# Minibinder substitutions against a Pandoraea multidrug resistance operon repressor

An arginine on one of the target's helices is the landmark of this site, offering both a positive charge and a long aliphatic stem. The target is the multidrug resistance operon repressor from Pandoraea, and the binder is a 73-residue minibinder with two helices at the interface. All structures here are predictions, and every outcome is inferred from them without any measurement.

Target sequence: MSEPPVSVSPTAPTSQPDAPHGDPPRNAYDIDDSLGYLVARVRQLILAELTKETSQYGLTSTQATMLYKVATGKSKTAADLARDYCIDASAVTRLLDRLEAHGLLERERSKMDRRTVNLSATEAGHAMADRMPDIFVRAADHLLQGFTPEEVGFLKSLLRRVIVNGEAG

Starting binder: MEEEEGGGSREERKRRIKKKIDKILDKLDKRKEALLKAIRKSSGDPEETEKLKKELVKVEQAYEYFAELEASL

Here is the predicted structure of the unmutated complex.
Amino acid sequence: MSEPPVSVSPTAPTSQPDAPHGDPPRNAYDIDDSLGYLVARVRQLILAELTKETSQYGLTSTQATMLYKVATGKSKTAADLARDYCIDASAVTRLLDRLEAHGLLERERSKMDRRTVNLSATEAGHAMADRMPDIFVRAADHLLQGFTPEEVGFLKSLLRRVIVNGEAG
Amino acid sequence: MEEEEGGGSREERKRRIKKKIDKILDKLDKRKEALLKAIRKSSGDPEETEKLKKELVKVEQAYEYFAELEASL
Repeated sequence: MSEPPVSVSPTAPTSQPDAPHGDPPRNAYDIDDSLGYLVARVRQLILAELTKETSQYGLTSTQATMLYKVATGKSKTAADLARDYCIDASAVTRLLDRLEAHGLLERERSKMDRRTVNLSATEAGHAMADRMPDIFVRAADHLLQGFTPEEVGFLKSLLRRVIVNGEAG
Repeated sequence: MEEEEGGGSREERKRRIKKKIDKILDKLDKRKEALLKAIRKSSGDPEETEKLKKELVKVEQAYEYFAELEASL
């Protein structure tokens, strides 16, 4: 109940049907070995590692990551954030309200297009964002123990290829 | 929004589901902030802090799930 699935169609892990022929070990489809399940589990673990670190600074992982993207110029508007996190305007507004309440971020409606909400980090927001690379590295290091740099690079490159294929439609 | 046809019951159902998800997200967001405050107050009790951090992770994971579900509608 407290652990929702992430963008996959999960099935019960303890009594999965195997291949169409019913032979479990050989060439059998295993939902727990599927790309979708593996990616969902990795995402959950990354989020957990990040939030354990960022909560020490009074932020969730999403709040901290979003602040970092604004502070480094990777996301300039509320629409950029909505697109980056695949969430609607009300969810973005909640997050921005929290970051403003923490004194870390400011919003300004564009004079050129009043539908555009420009984002900037405050001085405190930049100071907080400066801590985030170390947090990101520590979280990644924990999950990637025993990987070589070549393995990590290859893993990332394969994931980028999947993303390109999926965004091409 | 999508109520252009005389029988738009699918779009009305989507709208109702999104509204229910928004309520869930609002509750989860408030829970996240309460847990962050509680973690700050628990700084002298490592066992309580760890328990609260585990709960925060669960709440944040639930939030991610519902936010992605809403975006898929």

The arginine is target R94. In the starting model, binder helix 1 presents D26, D29 and E33 to R94 and nearby R98, while binder L36 rests against target S55, G58 and L59. Binder helix 2 runs past target R43, Q44, A48 and T51, and its E60 reaches target T60, S61 and T62, where a loop leads into a helix. Each mutant is built on, and compared with, the best design so far, called the parent.

1. L36M, on binder helix 1, is predicted to be deleterious. In the parent, the leucine sits against target S55, G58 and L59, where a helix ends in a loop. Methionine is also hydrophobic, but it is longer, unbranched and more flexible, and the mutant has no reliable predicted binding mode. This suggests that the patch suits the compact shape of leucine. The starting design remains the parent.

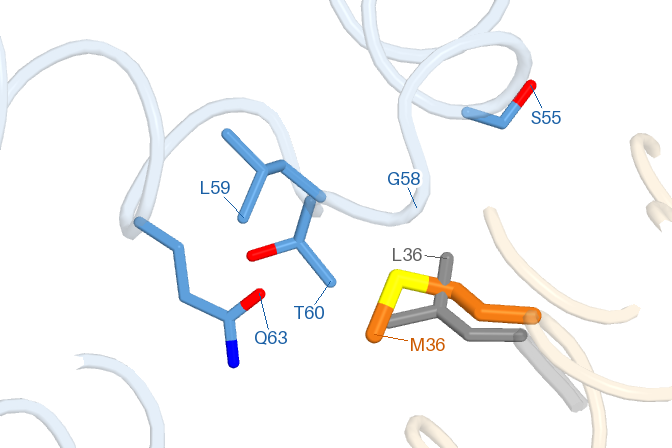
Binder L36M beside target S55, G58, L59, T60 and Q63, with the old side chain in gray, the new one in orange and target residues in blue. In every panel, a dashed line is a polar contact in that particular model; only those that persist from model to model count as bonds in the text.

2. E60A, on binder helix 2, ranks worse. The glutamate lies against target L47 and T60 and hydrogen bonds to T51, S61 and T62, including the backbone of S61 and T62. A carboxylate is well suited to the hydroxyls and backbone amides at the start of a helix. Alanine can make none of these side-chain bonds, which probably explains why the mutant cannot be placed on the target with confidence. E60 stays.

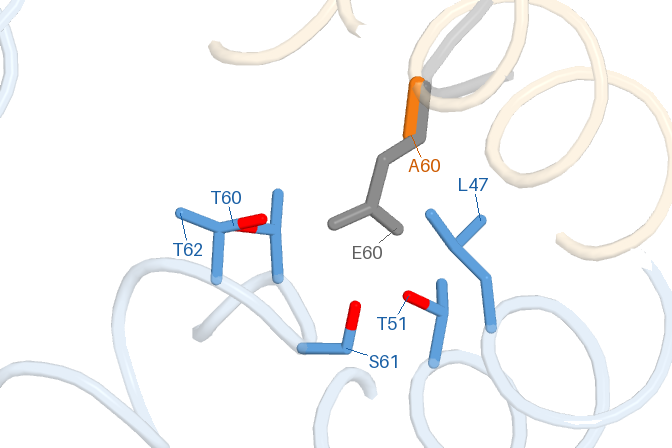
Binder E60A, laid onto the parent's pose, with target L47, T51, T60, S61 and T62.

3. The double mutant D22R/L56M is predicted to bind worse. In the parent, D22 on binder helix 1 is close to the like charge of target D88, and L56 on helix 2 leans on target T51. Arginine could in principle pair with D88, but it also adds positive charge facing an arginine-rich surface, while methionine changes the shape offered to T51. The predicted complex is too uncertain to show new contacts, and the loss cannot be assigned to either substitution. Both are dropped.

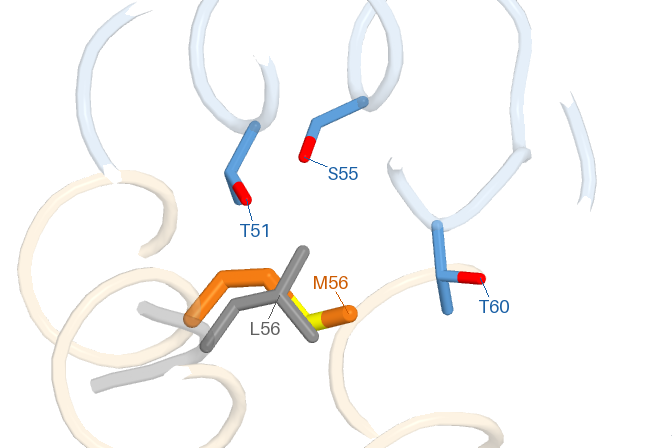
Binder L56M with target T51, S55 and T60.

4. V57I/Y63F, both on binder helix 2, is expected to enhance affinity by a large margin. V57 contacts target A48 and T51, and isoleucine, one carbon larger, keeps both and also reaches K52. Y63 only grazes target A91 and R94, whereas phenylalanine settles against A91, R94 and L95. Removing the hydroxyl plausibly lets the ring fit this largely nonpolar surface, which includes the arginine's stem.

Elsewhere, binder K18 gains a salt bridge with target D88, binder L25 meets R94, and binder Q61 adds a hydrogen bond to Q44. Binder D29 and K32 lose their packing against target R94 and T60, respectively. Neither substitution is tested alone, so the credit belongs to the pair. This mutant becomes the parent.

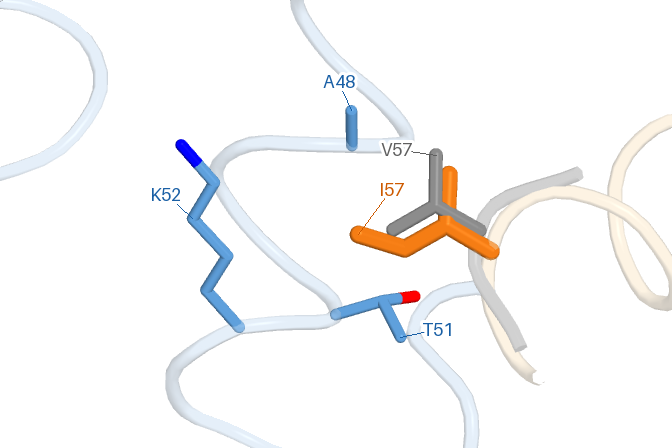
Binder V57I with target A48, T51 and K52.

5. Q61R, on binder helix 2, is predicted to be neutral. The glutamine touches target Q44 and hydrogen bonds to it. Arginine gives up that interaction and sits near the like charge of target R41, and binder E64 loses its contact with target T62. These changes look unfavorable, so the contacts do not explain the level result, although they hint that the Q44 interaction is dispensable. The parent keeps Q61.

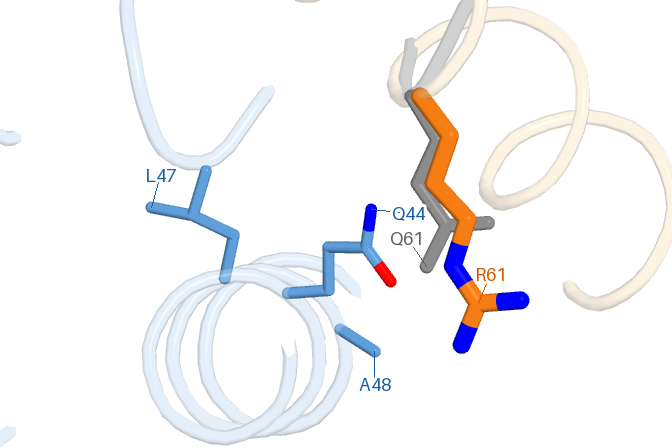
Binder Q61R with target Q44, L47 and A48.

6. R40V, on binder helix 1, ranks about the same as the parent. The arginine only brushes target Q56 and Y57, and valine is similarly peripheral, near S55, Q56 and G58. Binder I39 and K53 pick up contacts with target S55 and K52, respectively, while binder E60 loses a hydrogen bond to target T60. Tolerance of two such different side chains suggests a position on the rim of the interface. The substitution is not carried forward.

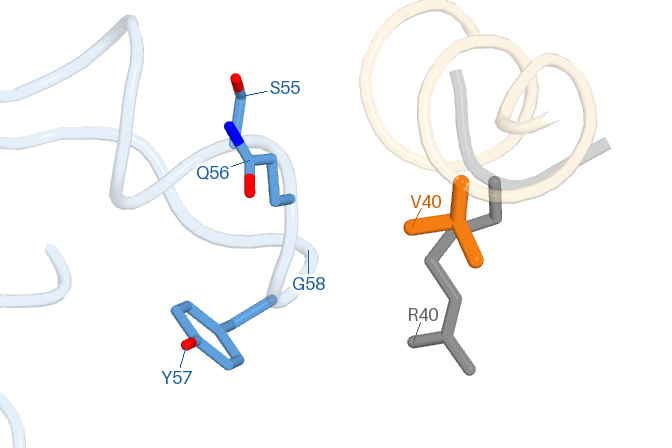
Binder R40V with target S55, Q56, Y57 and G58.

7. E70K, on binder helix 2, is predicted to be strongly deleterious. The glutamate lies against target D88, despite their shared charge, and hydrogen bonds to target S90. Lysine might seem a natural partner for D88, yet the mutant yields no dependable model of the complex. The S90 bond and the local fit may matter more than the apparent repulsion, and negative charge may suit this basic face of the target as a whole. E70 stays.

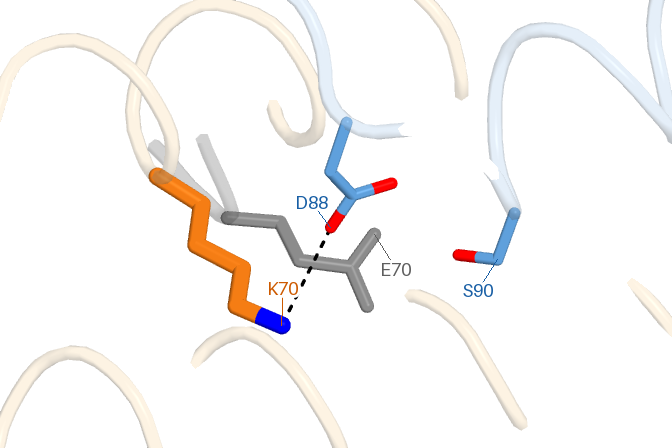
Binder E70K with target D88 and S90.

8. K32M, on binder helix 1, comes out ahead in the prediction. The parent's lysine makes only glancing contact with target T60 and L95, while methionine rests against T60. An uncharged side chain of similar length can probably cover the threonine without the cost of partly burying a charge. The gain comes even though binder Q61 loses a hydrogen bond to target Q44 and binder E64 no longer lies against target T62. The new parent is V57I/Y63F/K32M.

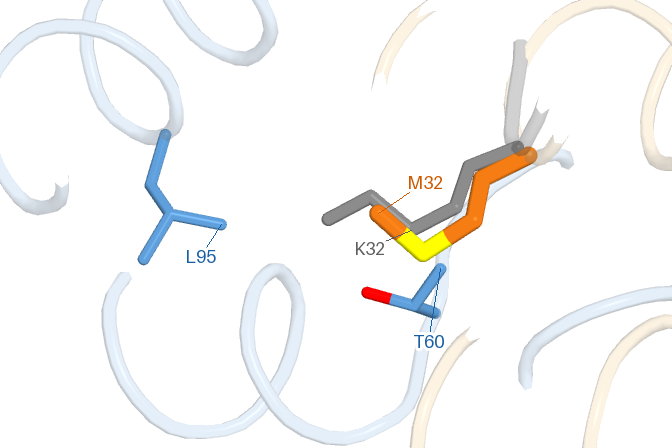
Binder K32M with target T60 and L95.

9. E70K, now made in the parent carrying M32, is expected to reduce affinity sharply. Here too the glutamate touches target D88 and hydrogen bonds to S90, and with lysine the binder's placement becomes uncertain. The same result in both backgrounds strengthens the inference that nearby like charges are not reason enough to reverse one of them. The parent is unchanged.

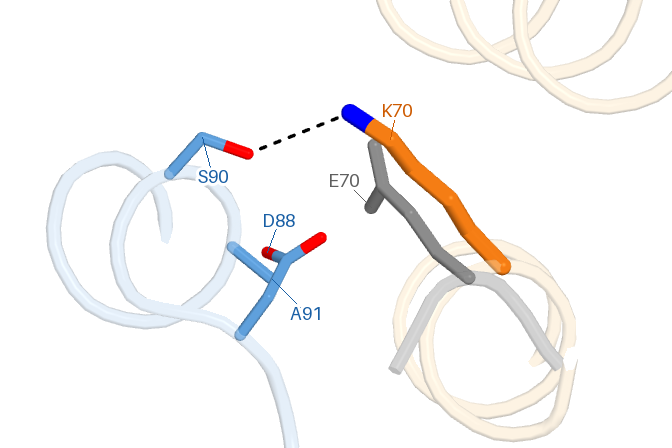
Binder E70K with target D88, S90 and A91.

10. D29Q, on binder helix 1, ranks much worse. The aspartate forms a salt bridge with target R98, which the neutral glutamine scarcely reaches. Binder D22 also loses its hydrogen bond to target S90, and binder E33 no longer lies against R98. The charge pair therefore appears to help seat the helix, with effects beyond position 29 itself. D29 is retained.

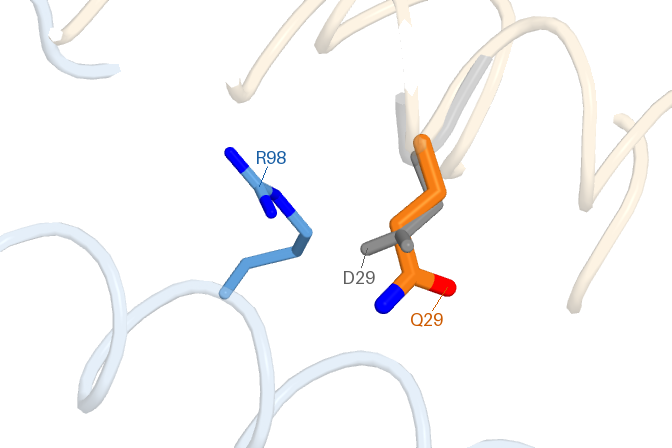
Binder D29Q with target R98, with the parent laid onto the mutant's pose.

11. L25F, on binder helix 1, leaves predicted binding essentially unchanged. Leucine and phenylalanine both lie against target R94, although the mutant binds in a different pose in the model. Either hydrophobic side chain seems able to cover the arginine, and the larger ring brings no evident advantage. The parent keeps L25.

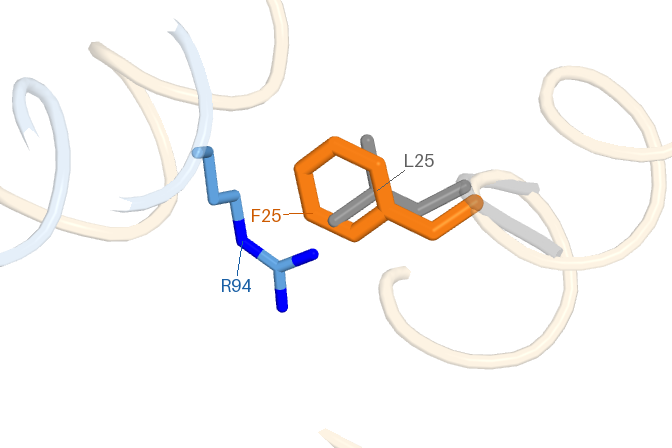
Binder L25F with target R94, with the parent laid onto the mutant's pose.

12. D26Q, on binder helix 1, is predicted to bind far worse. The aspartate forms a salt bridge with target R94, whereas glutamine finds no consistent partner and the binder shifts. Binder D22 loses its hydrogen bonds to target S90 and R94, and binder E33 loses its contact with R98. On helix 2, binder I57 now touches target L59, and binder E60 and E64 gain hydrogen bonds to target Q63 and T60, respectively. These do not compensate, suggesting that the salt bridge helps hold the binder in register. D26 stays.

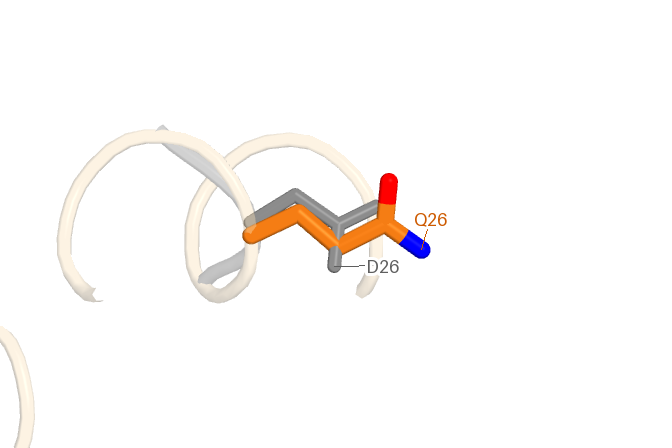
Binder D26Q, with the parent laid onto the mutant's pose and no target residue close enough to be drawn.

13. D29N/E60I, with one substitution on each binder helix, comes out far behind in the prediction. Asparagine keeps the size of D29 but lacks the charge that pairs with target R98. Isoleucine cannot reproduce the hydrogen bonds from binder E60 to target T51, T60, S61 and T62. No trustworthy binding mode emerges. The result agrees with D29Q and E60A, but the share due to each substitution is unknown. Neither is kept.

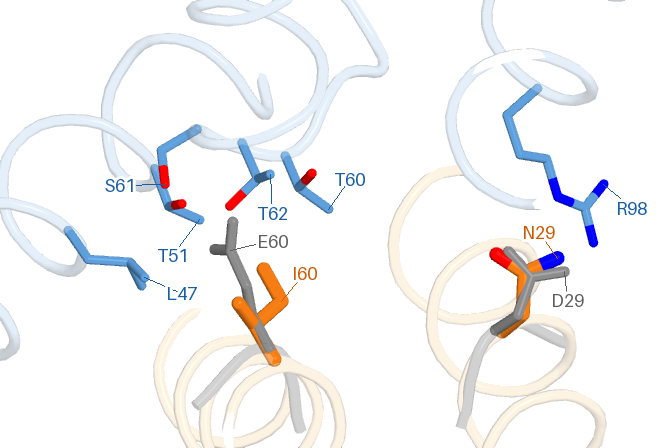
Binder D29N/E60I, laid onto the parent's pose, with target L47, T51, T60, S61, T62 and R98.

14. D26R, on binder helix 1, is expected to reduce affinity. The salt bridge with target R94 gives way to two positive charges close together, and binder L25 loses its contact with R94. Together with D26Q, this points to a need for an acid at this position. The contacts do not explain why reversing the charge costs less than neutralizing it. The parent stands.

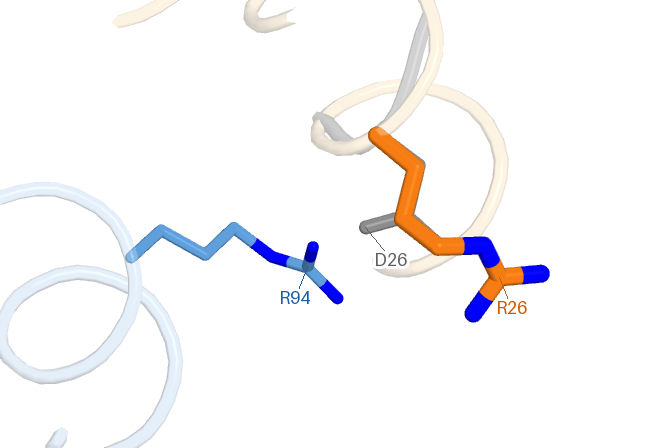
Binder D26R with target R94.

15. E33R/E64D is predicted to be highly deleterious. In the parent, E33 on binder helix 1 lies against target R98, and E64 on helix 2 touches target R43 and forms a salt bridge with it. Arginine at 33 would put a positive charge beside R98, while aspartate at 64 keeps the charge but shortens the reach. The mutant has no confidently predicted placement. Repulsion from R98 is a plausible cause, but the two effects are not separated. Both substitutions are discarded.

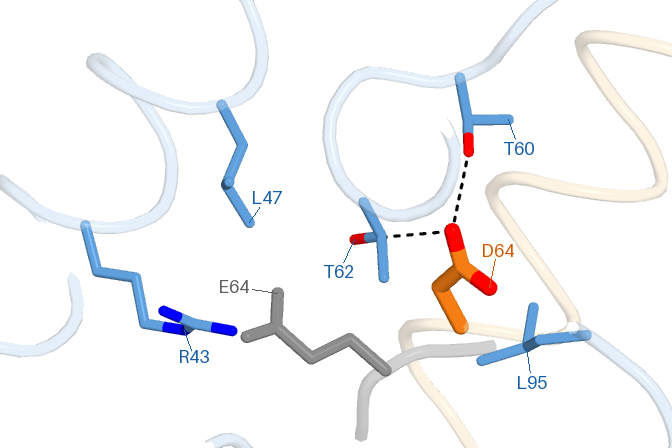
Binder E64D with target R43, L47, T60, T62 and L95.

16. D22E, on binder helix 1, ranks worse. In this parent, the aspartate hydrogen bonds to target S90 and forms a salt bridge with R94, and its backbone also hydrogen bonds to R94. Glutamate keeps only the backbone interaction. Since the charge is the same, the extra methylene probably moves the carboxylate out of position for both partners. D22 is retained.

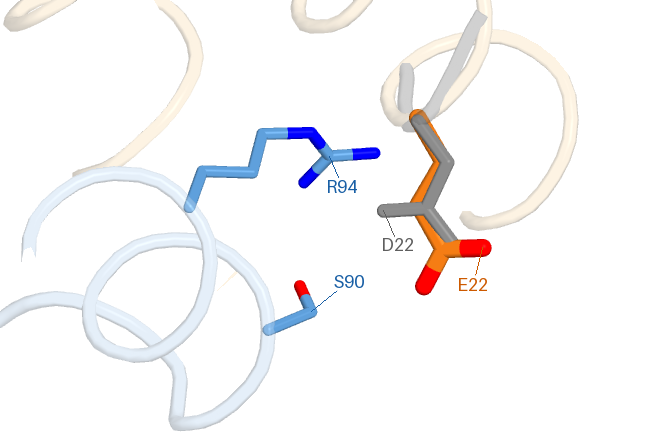
Binder D22E with target S90 and R94.

17. E64L, on binder helix 2, is predicted to be beneficial. The glutamate lies against target R43 and forms a salt bridge with it, whereas leucine makes only light contact with target R43, L47 and T62. The contacts alone do not account for the gain. Leucine favors helix formation and may avoid crowding a second carboxylate near binder E60, while binder E68 supplies a salt bridge to R43 in this model. The substitution is kept.

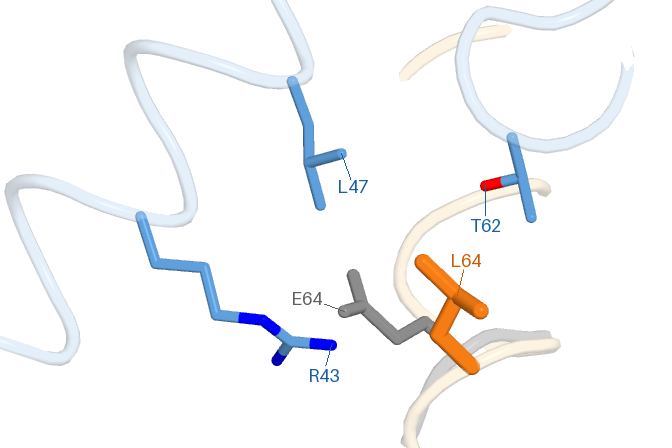
Binder E64L with target R43, L47 and T62.

The best design overall is K32M/V57I/Y63F/E64L. It ranks far better than the starting binder, and its interface is predicted with confidence.

Final binder: MEEEEGGGSREERKRRIKKKIDKILDKLDKRMEALLKAIRKSSGDPEETEKLKKELIKVEQAFLYFAELEASL

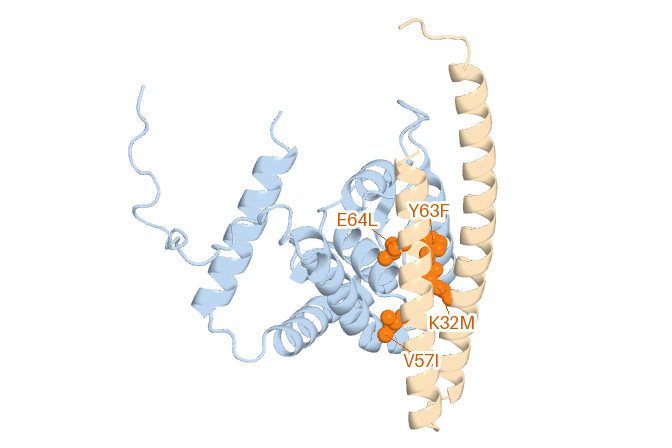
The whole final complex, with the target in pale blue, the binder in pale orange and the side chains that differ from the start as orange spheres.

## What this target wants from a binder

The predictions favor acidic side chains on binder helix 1, with D22 and D26 facing target R94 and D29 facing R98. Length matters as well as charge at position 22, where aspartate also reaches target S90. On helix 2, they favor glutamate at 60 for the hydroxyls and backbone around target T60, S61 and T62, and glutamate at 70 for S90, even with D88 close by.

Around these polar anchors, the predictions favor hydrophobic side chains of suitable shape. Binder L36 fits target S55, G58 and L59. Binder I57 and F63, supported as a pair, cover target A48, T51 and K52 and target A91, R94 and L95, respectively. Methionine at binder position 32 and leucine at 64 both rank above the charged residues they replace, although neither is a prominent contact in the final model. Binder positions 25, 40 and 61 tolerate the substitutions tried without gaining from them.

The changes to avoid, according to the predictions, are neutralizing binder D26, D29 or E60, reversing the charge of D26 or E70, lengthening D22, and replacing L36 with methionine. Individual charge pairs are an incomplete guide at this site: the design improves in the prediction when the salt bridge at binder position 64 is removed, yet fares much worse when the like charge at position 70 is reversed.